# Minibinder variants against a bacterial DUF5615 family PIN-like protein

Target, a DUF5615 family PIN-like protein: MRTDAPGIADTEVLNRAQGDERILLTFDKDFGKLAFRSHLPATCGIILFRIKAPSGIVVAQKVAIAIASRPDWAGHFSVVEDERIRMRVL

Starting binder: SNNLERISVPLKDLNKMSREARLYLGLAFGALLAAMKDGPPSKEEKKEFFEIANEVKKEIKKRGLSKEEIRTIEEAIDTMEKMVAAQ

Predicted starting complex, target first:
């Protein structure tokens, strides 16, 4: 079934994000790389979460702390890891 | 069957949210990530997500957040709930 091929749902998510000027939150690194290479405008943003903590509650706490820690996610491809946030300009 | 969908958050709302509003949004999204990062969530993981989502929706109405902040958080949570329910 061609509709189950990787990337079709990803393309639709990218089109929605661009059209609505949204910040895209994801935990899929392949999708994060695709989104970055799609040259999203500076009005958009991407946050890729790569948190490896073993407990679901610790994961949730780390994500909440990271999202709360700053307001300036737009215009960046950001990678949130267990102990750091890395940001690069789109 | 189910493709992983990513949560989209309106840019203007996130940049304009107070730290407290971002914290509540982050709690809900963090619960989603915890439920889904290792594949489809179990029945117990779904239950835990919905408990947190409902708690966040209750708490944001008590915290003096703006109506715009509450609406943005509720809309994001509704999207996340649909993603979990589709699993």
């Amino acid at each position: 079934m061609r509709t189950d091929a990787p990337g079709i749902a990803d393309t639709e998510v990218l089109n929605r994000a661009q059209g609505d000027e949204r910040i895209l939150l994801t935990f899929d690194k392949d999708f994060g790389k695709l989104a970055f290479r799609s040259h999203l405008p500076a009005t958009c943003g991407i946050i890729l979460f790569r948190i490896k903590a073993p407990s679901g509650i610790v994961v949730a706490q780390k994500v909440a702390i990271a999202i709360a820690s700053r307001p300036d996610w737009a215009g960046h491809f950001s990678v949130v890891e267990d102990e750091r946030i890395r940001m690069r300009v789109l | 069957s189910n493709n992983l969908e990513r949560i989209s958050v309106p840019l203007k709302d996130l940049n304009k949210m107070s730290r407290e509003a971002r914290l509540y949004l982050g709690l809900a999204f963090g619960a989603l990530l915890a439920a889904m990062k290792d594949g489809p969530p179990s029945k117990e993981e779904k239950k835990e997500f919905f408990e947190i989502a409902n708690e966040v929706k209750k708490e944001i109405k008590k915290r003096g957040l703006s109506k715009e902040e509450i609406r943005t958080i509720e809309e994001a949570i509704d999207t996340m709930e649909k993603m979990v329910a589709a699993q």

All structures and binding outcomes here were computed, and none rests on a measured affinity.

## 1. L11V

Binder L11, in the first helix, lay against target I23, T43 and A74 and shared a backbone hydrogen bond with E21. The valine candidate outperformed the starting design in silico and was carried forward. V11 bonded instead to the backbone of target I23 and touched L25, so the smaller side chain may have let this segment settle differently along the target's strand.

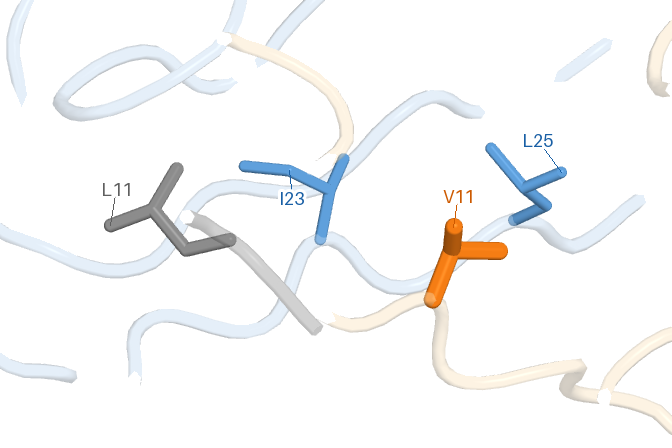
L11V near target I23 and L25, with the old binder laid onto the new pose, the old side chain gray, the new one orange and target residues blue. Here and below, any dashes link polar atoms that lie close in one sampled model; a bond that most other predictions lack is treated as absent in the text.

## 2. L4S and G26M

Binder loop residue L4 had no steady contact, while G26, in the second helix, grazed target A60, V63, A64 and I67. Together, the replacements were predicted to weaken binding greatly and were dropped. S4 remained free, and M26 pressed against target L25, V63, A64 and I67. Binder R22 and K37 lost contacts, suggesting that methionine wedged the helices apart, though its effect was not isolated.

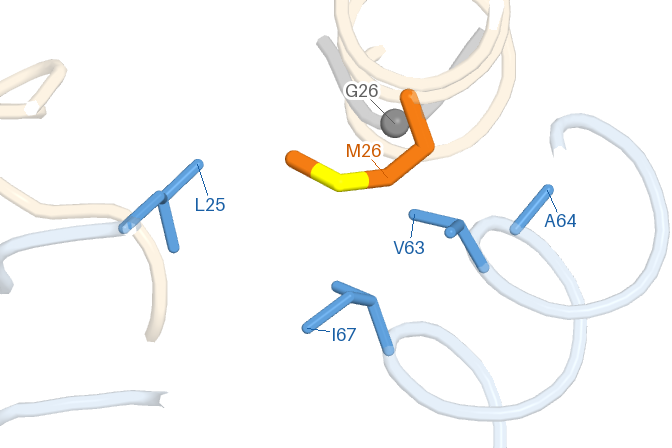
G26M beside target L25, V63, A64 and I67.

## 3. N2E

Binder N2, in the opening loop, had no lasting partner on the target. Glutamate left predicted binding about the same and was not kept. E2 only brushed target D10, which binder L4 now touched as well; the new charge was probably too peripheral to matter.

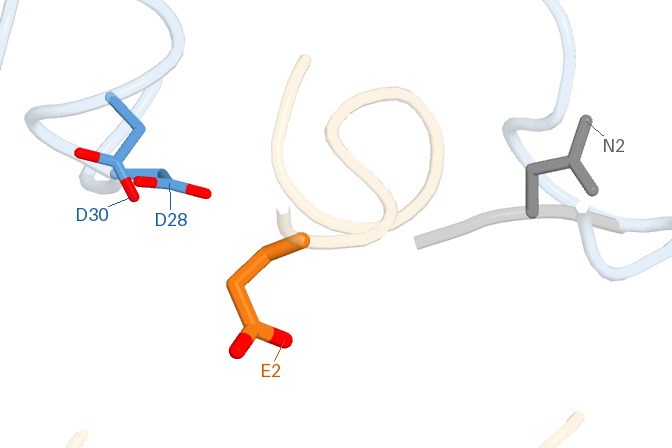
N2E near target D28 and D30, with the old binder laid onto the new pose.

## 4. K12R

In the binder's first helix, K12 formed a salt bridge with target D20. The arginine candidate matched the best design so far in silico, and lysine stayed. R12 gave up the bridge and sat near the like charge of target R22, which suggests that this charge pairing contributed little.

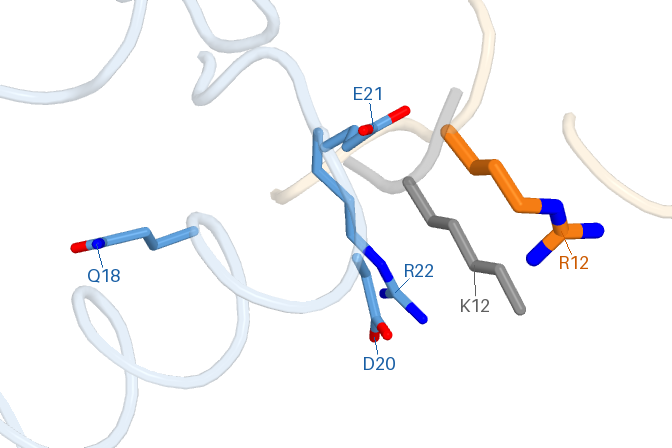
K12R with target Q18, D20, E21 and R22.

## 5. L14F

Binder L14, also in the first helix, rested on target I23 and W73. Phenylalanine was predicted to strengthen binding and was retained. F14 kept both contacts and reached target I67, probably filling this hydrophobic patch more fully. The pose also shifted: binder I7 took over from V9 in pairing with the backbone of target L25, and binder S8 gained a hydrogen bond to target R22.

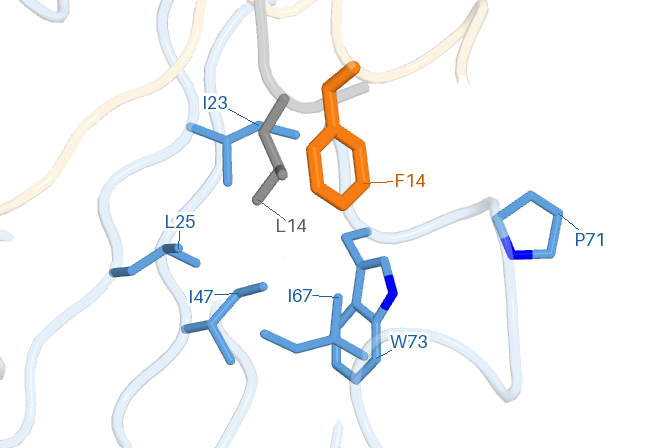
L14F among target I23, L25, I47, I67, P71 and W73.

## 6. R19Y

From the second helix, binder R19 touched target A68 and S69 and hydrogen-bonded to the A68 backbone. Tyrosine made no appreciable difference in silico and was set aside. Y19 kept only the packing against A68, so the hydrogen bond appeared dispensable.

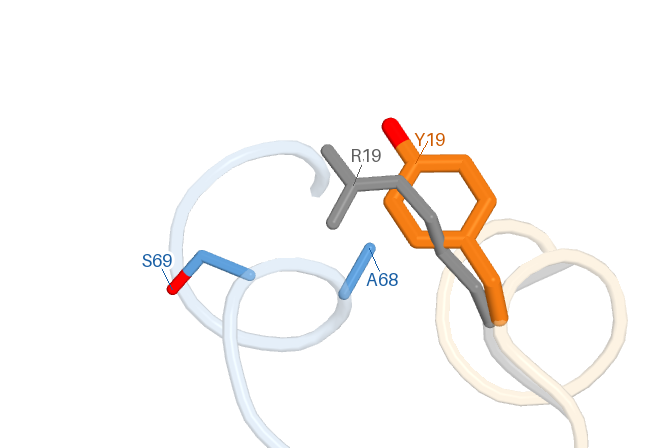
R19Y beside target A68 and S69.

## 7. N3Q and R19M

Binder loop residue N3 skimmed target D10, and binder R19 still met A68 and S69. Predicted binding held level with the pair, and neither replacement was adopted. Q3 found no steady partner, M19 lay against target A68, and binder K37 reached target V59. Several long side chains could apparently cover A68 equally well.

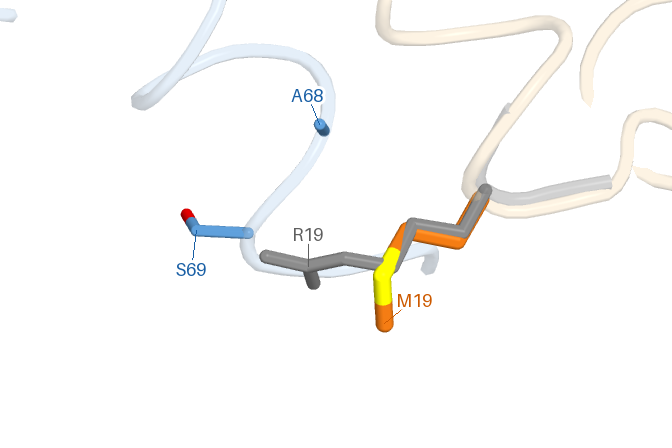
R19M beside target A68 and S69.

## 8. F29W

Binder F29, in the second helix, nestled against target L25, T26, F27 and F49. With tryptophan, the candidate underperformed the best design so far in silico, so F29 remained. W29 held on to L25 alone. Binder L33 gained target F49, but binder L32 lost target F27. The larger ring system probably fitted this space poorly.

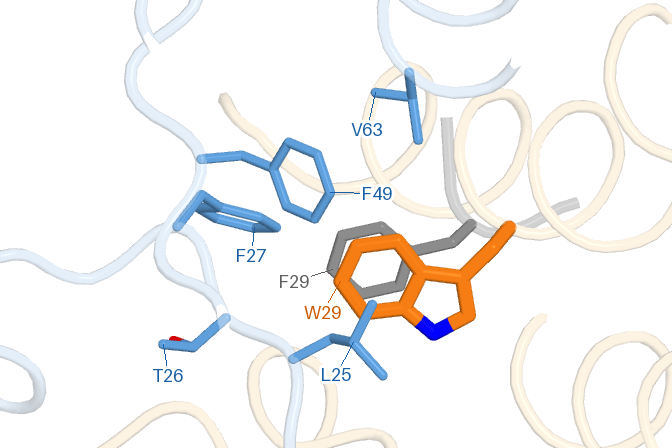
F29W among target L25, T26, F27, F49 and V63.

## 9. F14V

The ring of binder F14 spanned target I23, I67 and W73. Valine was predicted to weaken binding sharply and was rejected. V14 reached only I23, and the pose shifted, breaking the backbone pairing of binder I7 with target L25. The order of phenylalanine, leucine and then valine suggests that this position rewarded hydrophobic reach.

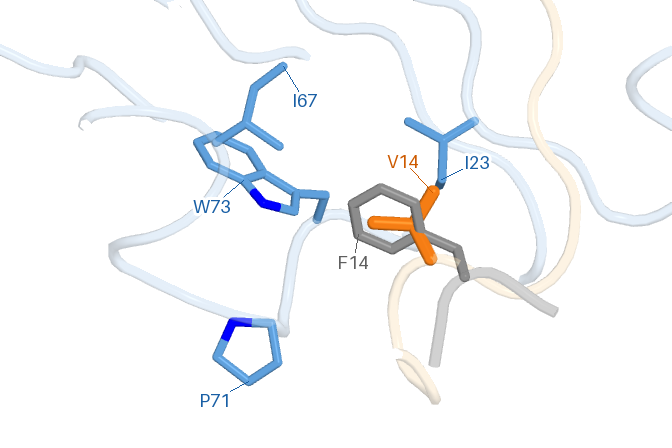
F14V with target I23, I67, P71 and W73.

## 10. V11N

In the current pose, binder V11 paired with the backbone of target E21 and touched E21, R22, I23, C44 and A74. Asparagine performed about as well in silico, leaving valine in place. N11 preserved the backbone pairing and the I23 contact and added a hydrogen bond to the backbone of target T43, which may have offset the lost packing.

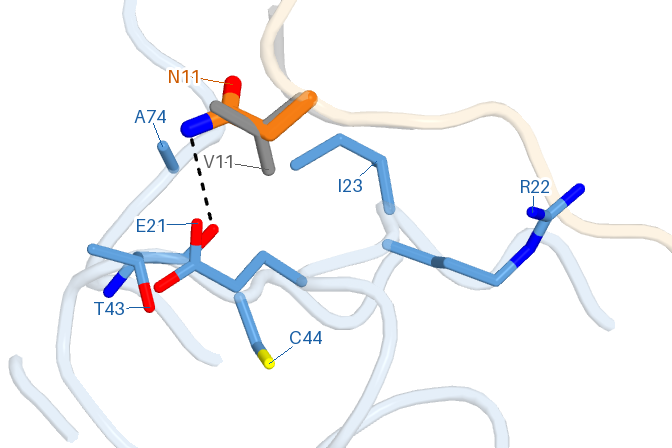
V11N among target E21, R22, I23, T43, C44 and A74.

## 11. G26Y and A34I

Along the binder's second helix, G26 lightly met target A60, V63, A64 and I67, while A34 sat against G56 and V59. This candidate underperformed by a wide margin in silico and was discarded. It could not be placed reliably on the target, so its contacts were unknown. Added bulk plausibly kept the helices apart, but either replacement could have been responsible.

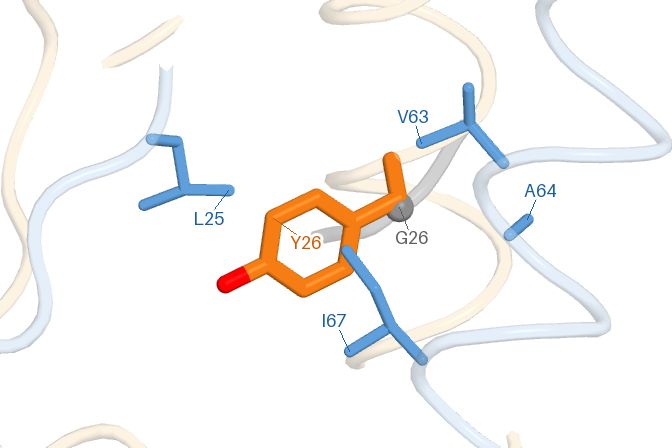
G26Y with target L25, V63, A64 and I67.

## 12. L4N and L23A

Binder L4 grazed target F27, and L23, in the binder's second helix, leaned on target A64 and A68. The pair outperformed the best design so far in silico, and both were carried forward. N4 and A23 made only glancing contact with the same partners. Binder R6 lost its salt bridge to target D28, and binder R22 its packing against target A68. These contacts did not explain the gain, and neither replacement was tested alone.

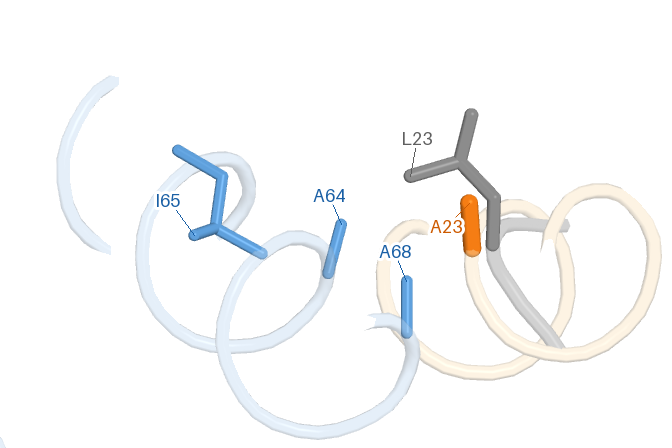
L23A beside target A64, I65 and A68.

## 13. S8A

On the binder's strand, S8 touched target R22 and L24 and made backbone and side-chain hydrogen bonds to that arginine. Alanine was predicted to weaken binding, and serine stayed. A8 moved onto target F31 as the pose shifted, binder V9 paired with target L25, and binder E5 lost its backbone bonds. The serine hydroxyl may have helped hold the two strands in register.

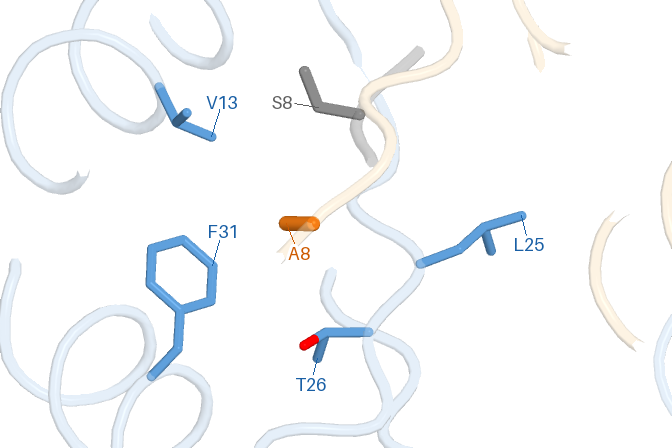
S8A near target V13, L25, T26 and F31, with the old binder laid onto the new pose.

## 14. P10S

Binder P10, at the end of the strand, rested against target R22. The prediction hardly moved with serine, which was not kept. S10 just brushed target E21 and R22, while binder F14 regained contact with target I67. The proline ring seemed inessential.

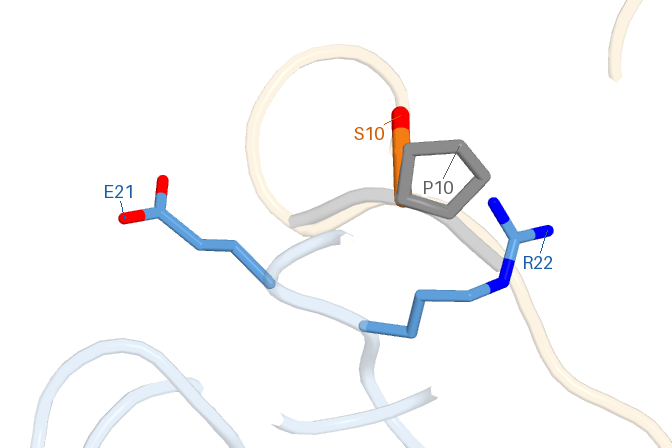
P10S beside target E21 and R22.

## 15. L32D

Binder L32, in the second helix, covered target F27. The aspartate candidate underperformed in silico and was dropped. D32 had no steady contact, and binder E5 and F29 also lost interactions with F27, although binder R6 and R22 regained contacts elsewhere. A short, charged side chain was probably a poor partner for the aromatic ring.

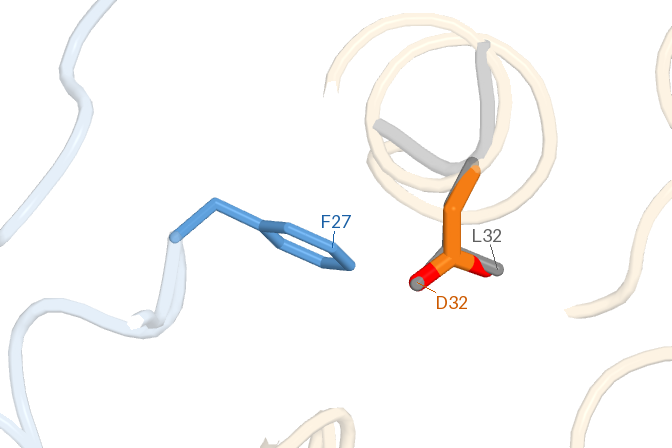
L32D beside target F27.

## 16. L33V

Next along the helix, binder L33 touched target F27, F49 and V59. Valine ran level with the best design so far in silico and was not adopted. V33 lost only F49, and new contacts, including binder K37 against target F27, may have compensated.

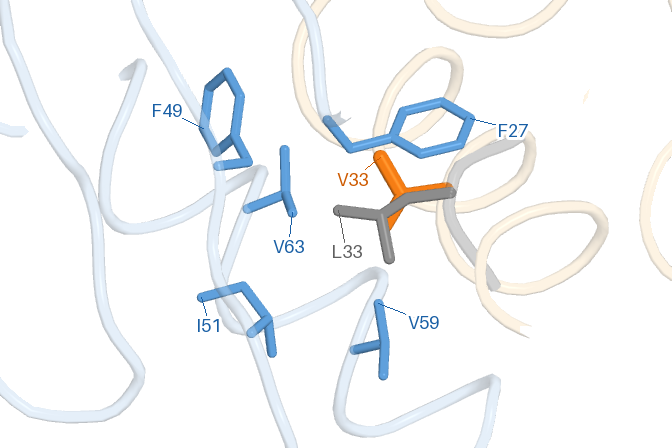
L33V among target F27, F49, I51, V59 and V63.

## 17. A23V

Binder A23 lay just within reach of target A64 and A68. Predicted binding was essentially unchanged by valine, so alanine remained. V23 touched the same pair just as lightly, suggesting that its extra carbons added no useful packing.

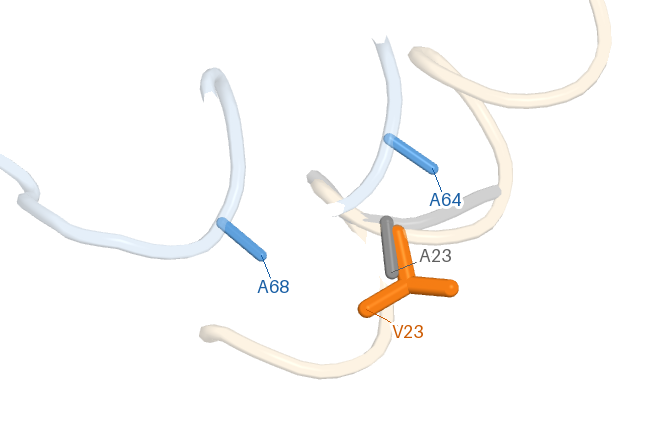
A23V beside target A64 and A68.

## 18. E5H and S8Y

Binder loop residue E5 made backbone hydrogen bonds with target T26 and F27 and lay against F27 and the similarly charged D28. Binder S8 engaged target R22 and L24. The double replacement was predicted to weaken binding and was rejected. H5 only grazed D28, and Y8 moved onto target F31. The shift resembled that with S8A, pointing to the loss of serine, though histidine may have contributed.

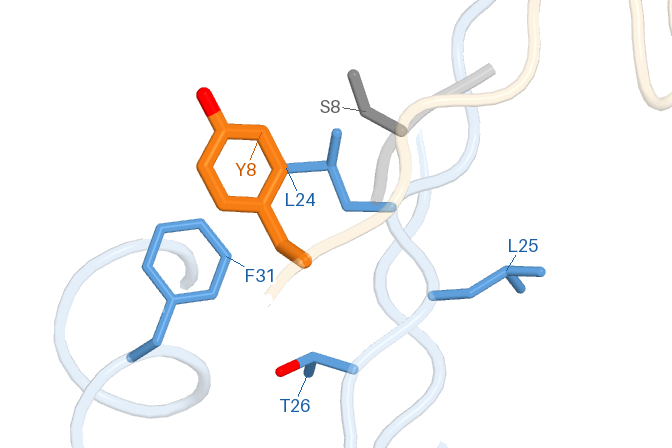
S8Y near target L24, L25, T26 and F31, with the old binder laid onto the new pose.

## 19. E5R and F14V

Binder E5 ran along target T26, F27 and D28, while binder F14 sat on target I23 and W73. In silico, this candidate underperformed the best design so far, and it was not kept. The pose shifted, R5 scarcely met D28 despite their opposite charges, and V14 retained only I23. F14V had been unfavorable on its own and was the likelier cause, leaving the effect of E5R uncertain.

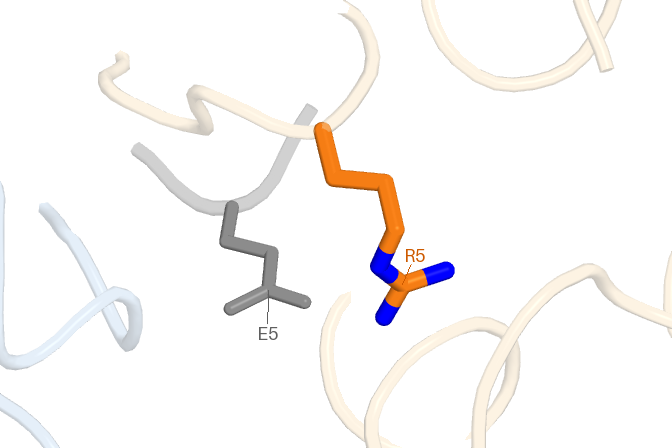
E5R with the old binder laid onto the new pose and no target residue close enough to be drawn.

## The best design overall

Candidate 12, carrying L4N, L11V, L14F and L23A, far outperformed the starting design in silico, and its interface was predicted with confidence.

Final binder: SNNNERISVPVKDFNKMSREARAYLGLAFGALLAAMKDGPPSKEEKKEFFEIANEVKKEIKKRGLSKEEIRTIEEAIDTMEKMVAAQ

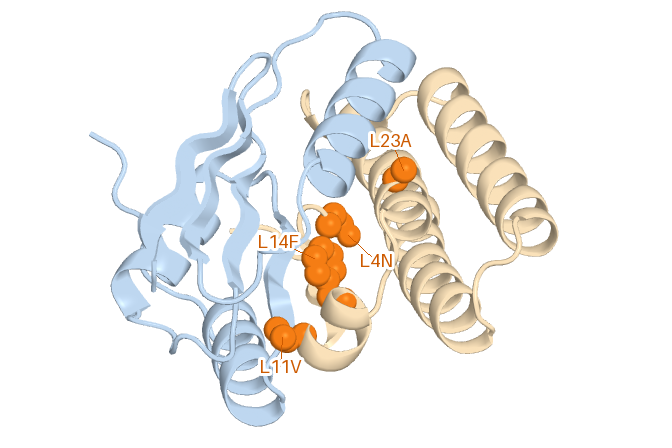
The whole final complex, with the target pale blue, the binder pale orange and side chains that differ from the start as orange spheres.

## What the target wants from a binder

The predictions favored an extended binder segment paired backbone to backbone with the target, with binder E5, I7, V9 and V11 meeting target F27, L25, I23 and E21, respectively. Serine at binder position 8 appeared to steady that register, and binder R6 formed a salt bridge with target D10. Position 11 suited a compact side chain, either valine or asparagine.

Beside the strand, the predictions favored well-fitted hydrophobic groups: phenylalanine at binder position 14 against target I23 and W73, phenylalanine at 29 against L25, F27 and F49, and leucine at 32 against F27. Position 33 accepted leucine or valine. Binder R22, which was never varied, hydrogen-bonded to the backbone at the end of the target helix, while the small binder residues G26 and A34 faced that helix's side. Binder positions 2, 3, 10, 12 and 19 tolerated the replacements tried, and 23 took alanine or valine equally well.

The changes to avoid, by these predictions, were shrinking binder F14, enlarging F29, putting aspartate at 32 and giving up S8. Bulk at position 26 also looked unfavorable, although it was only tested alongside other replacements.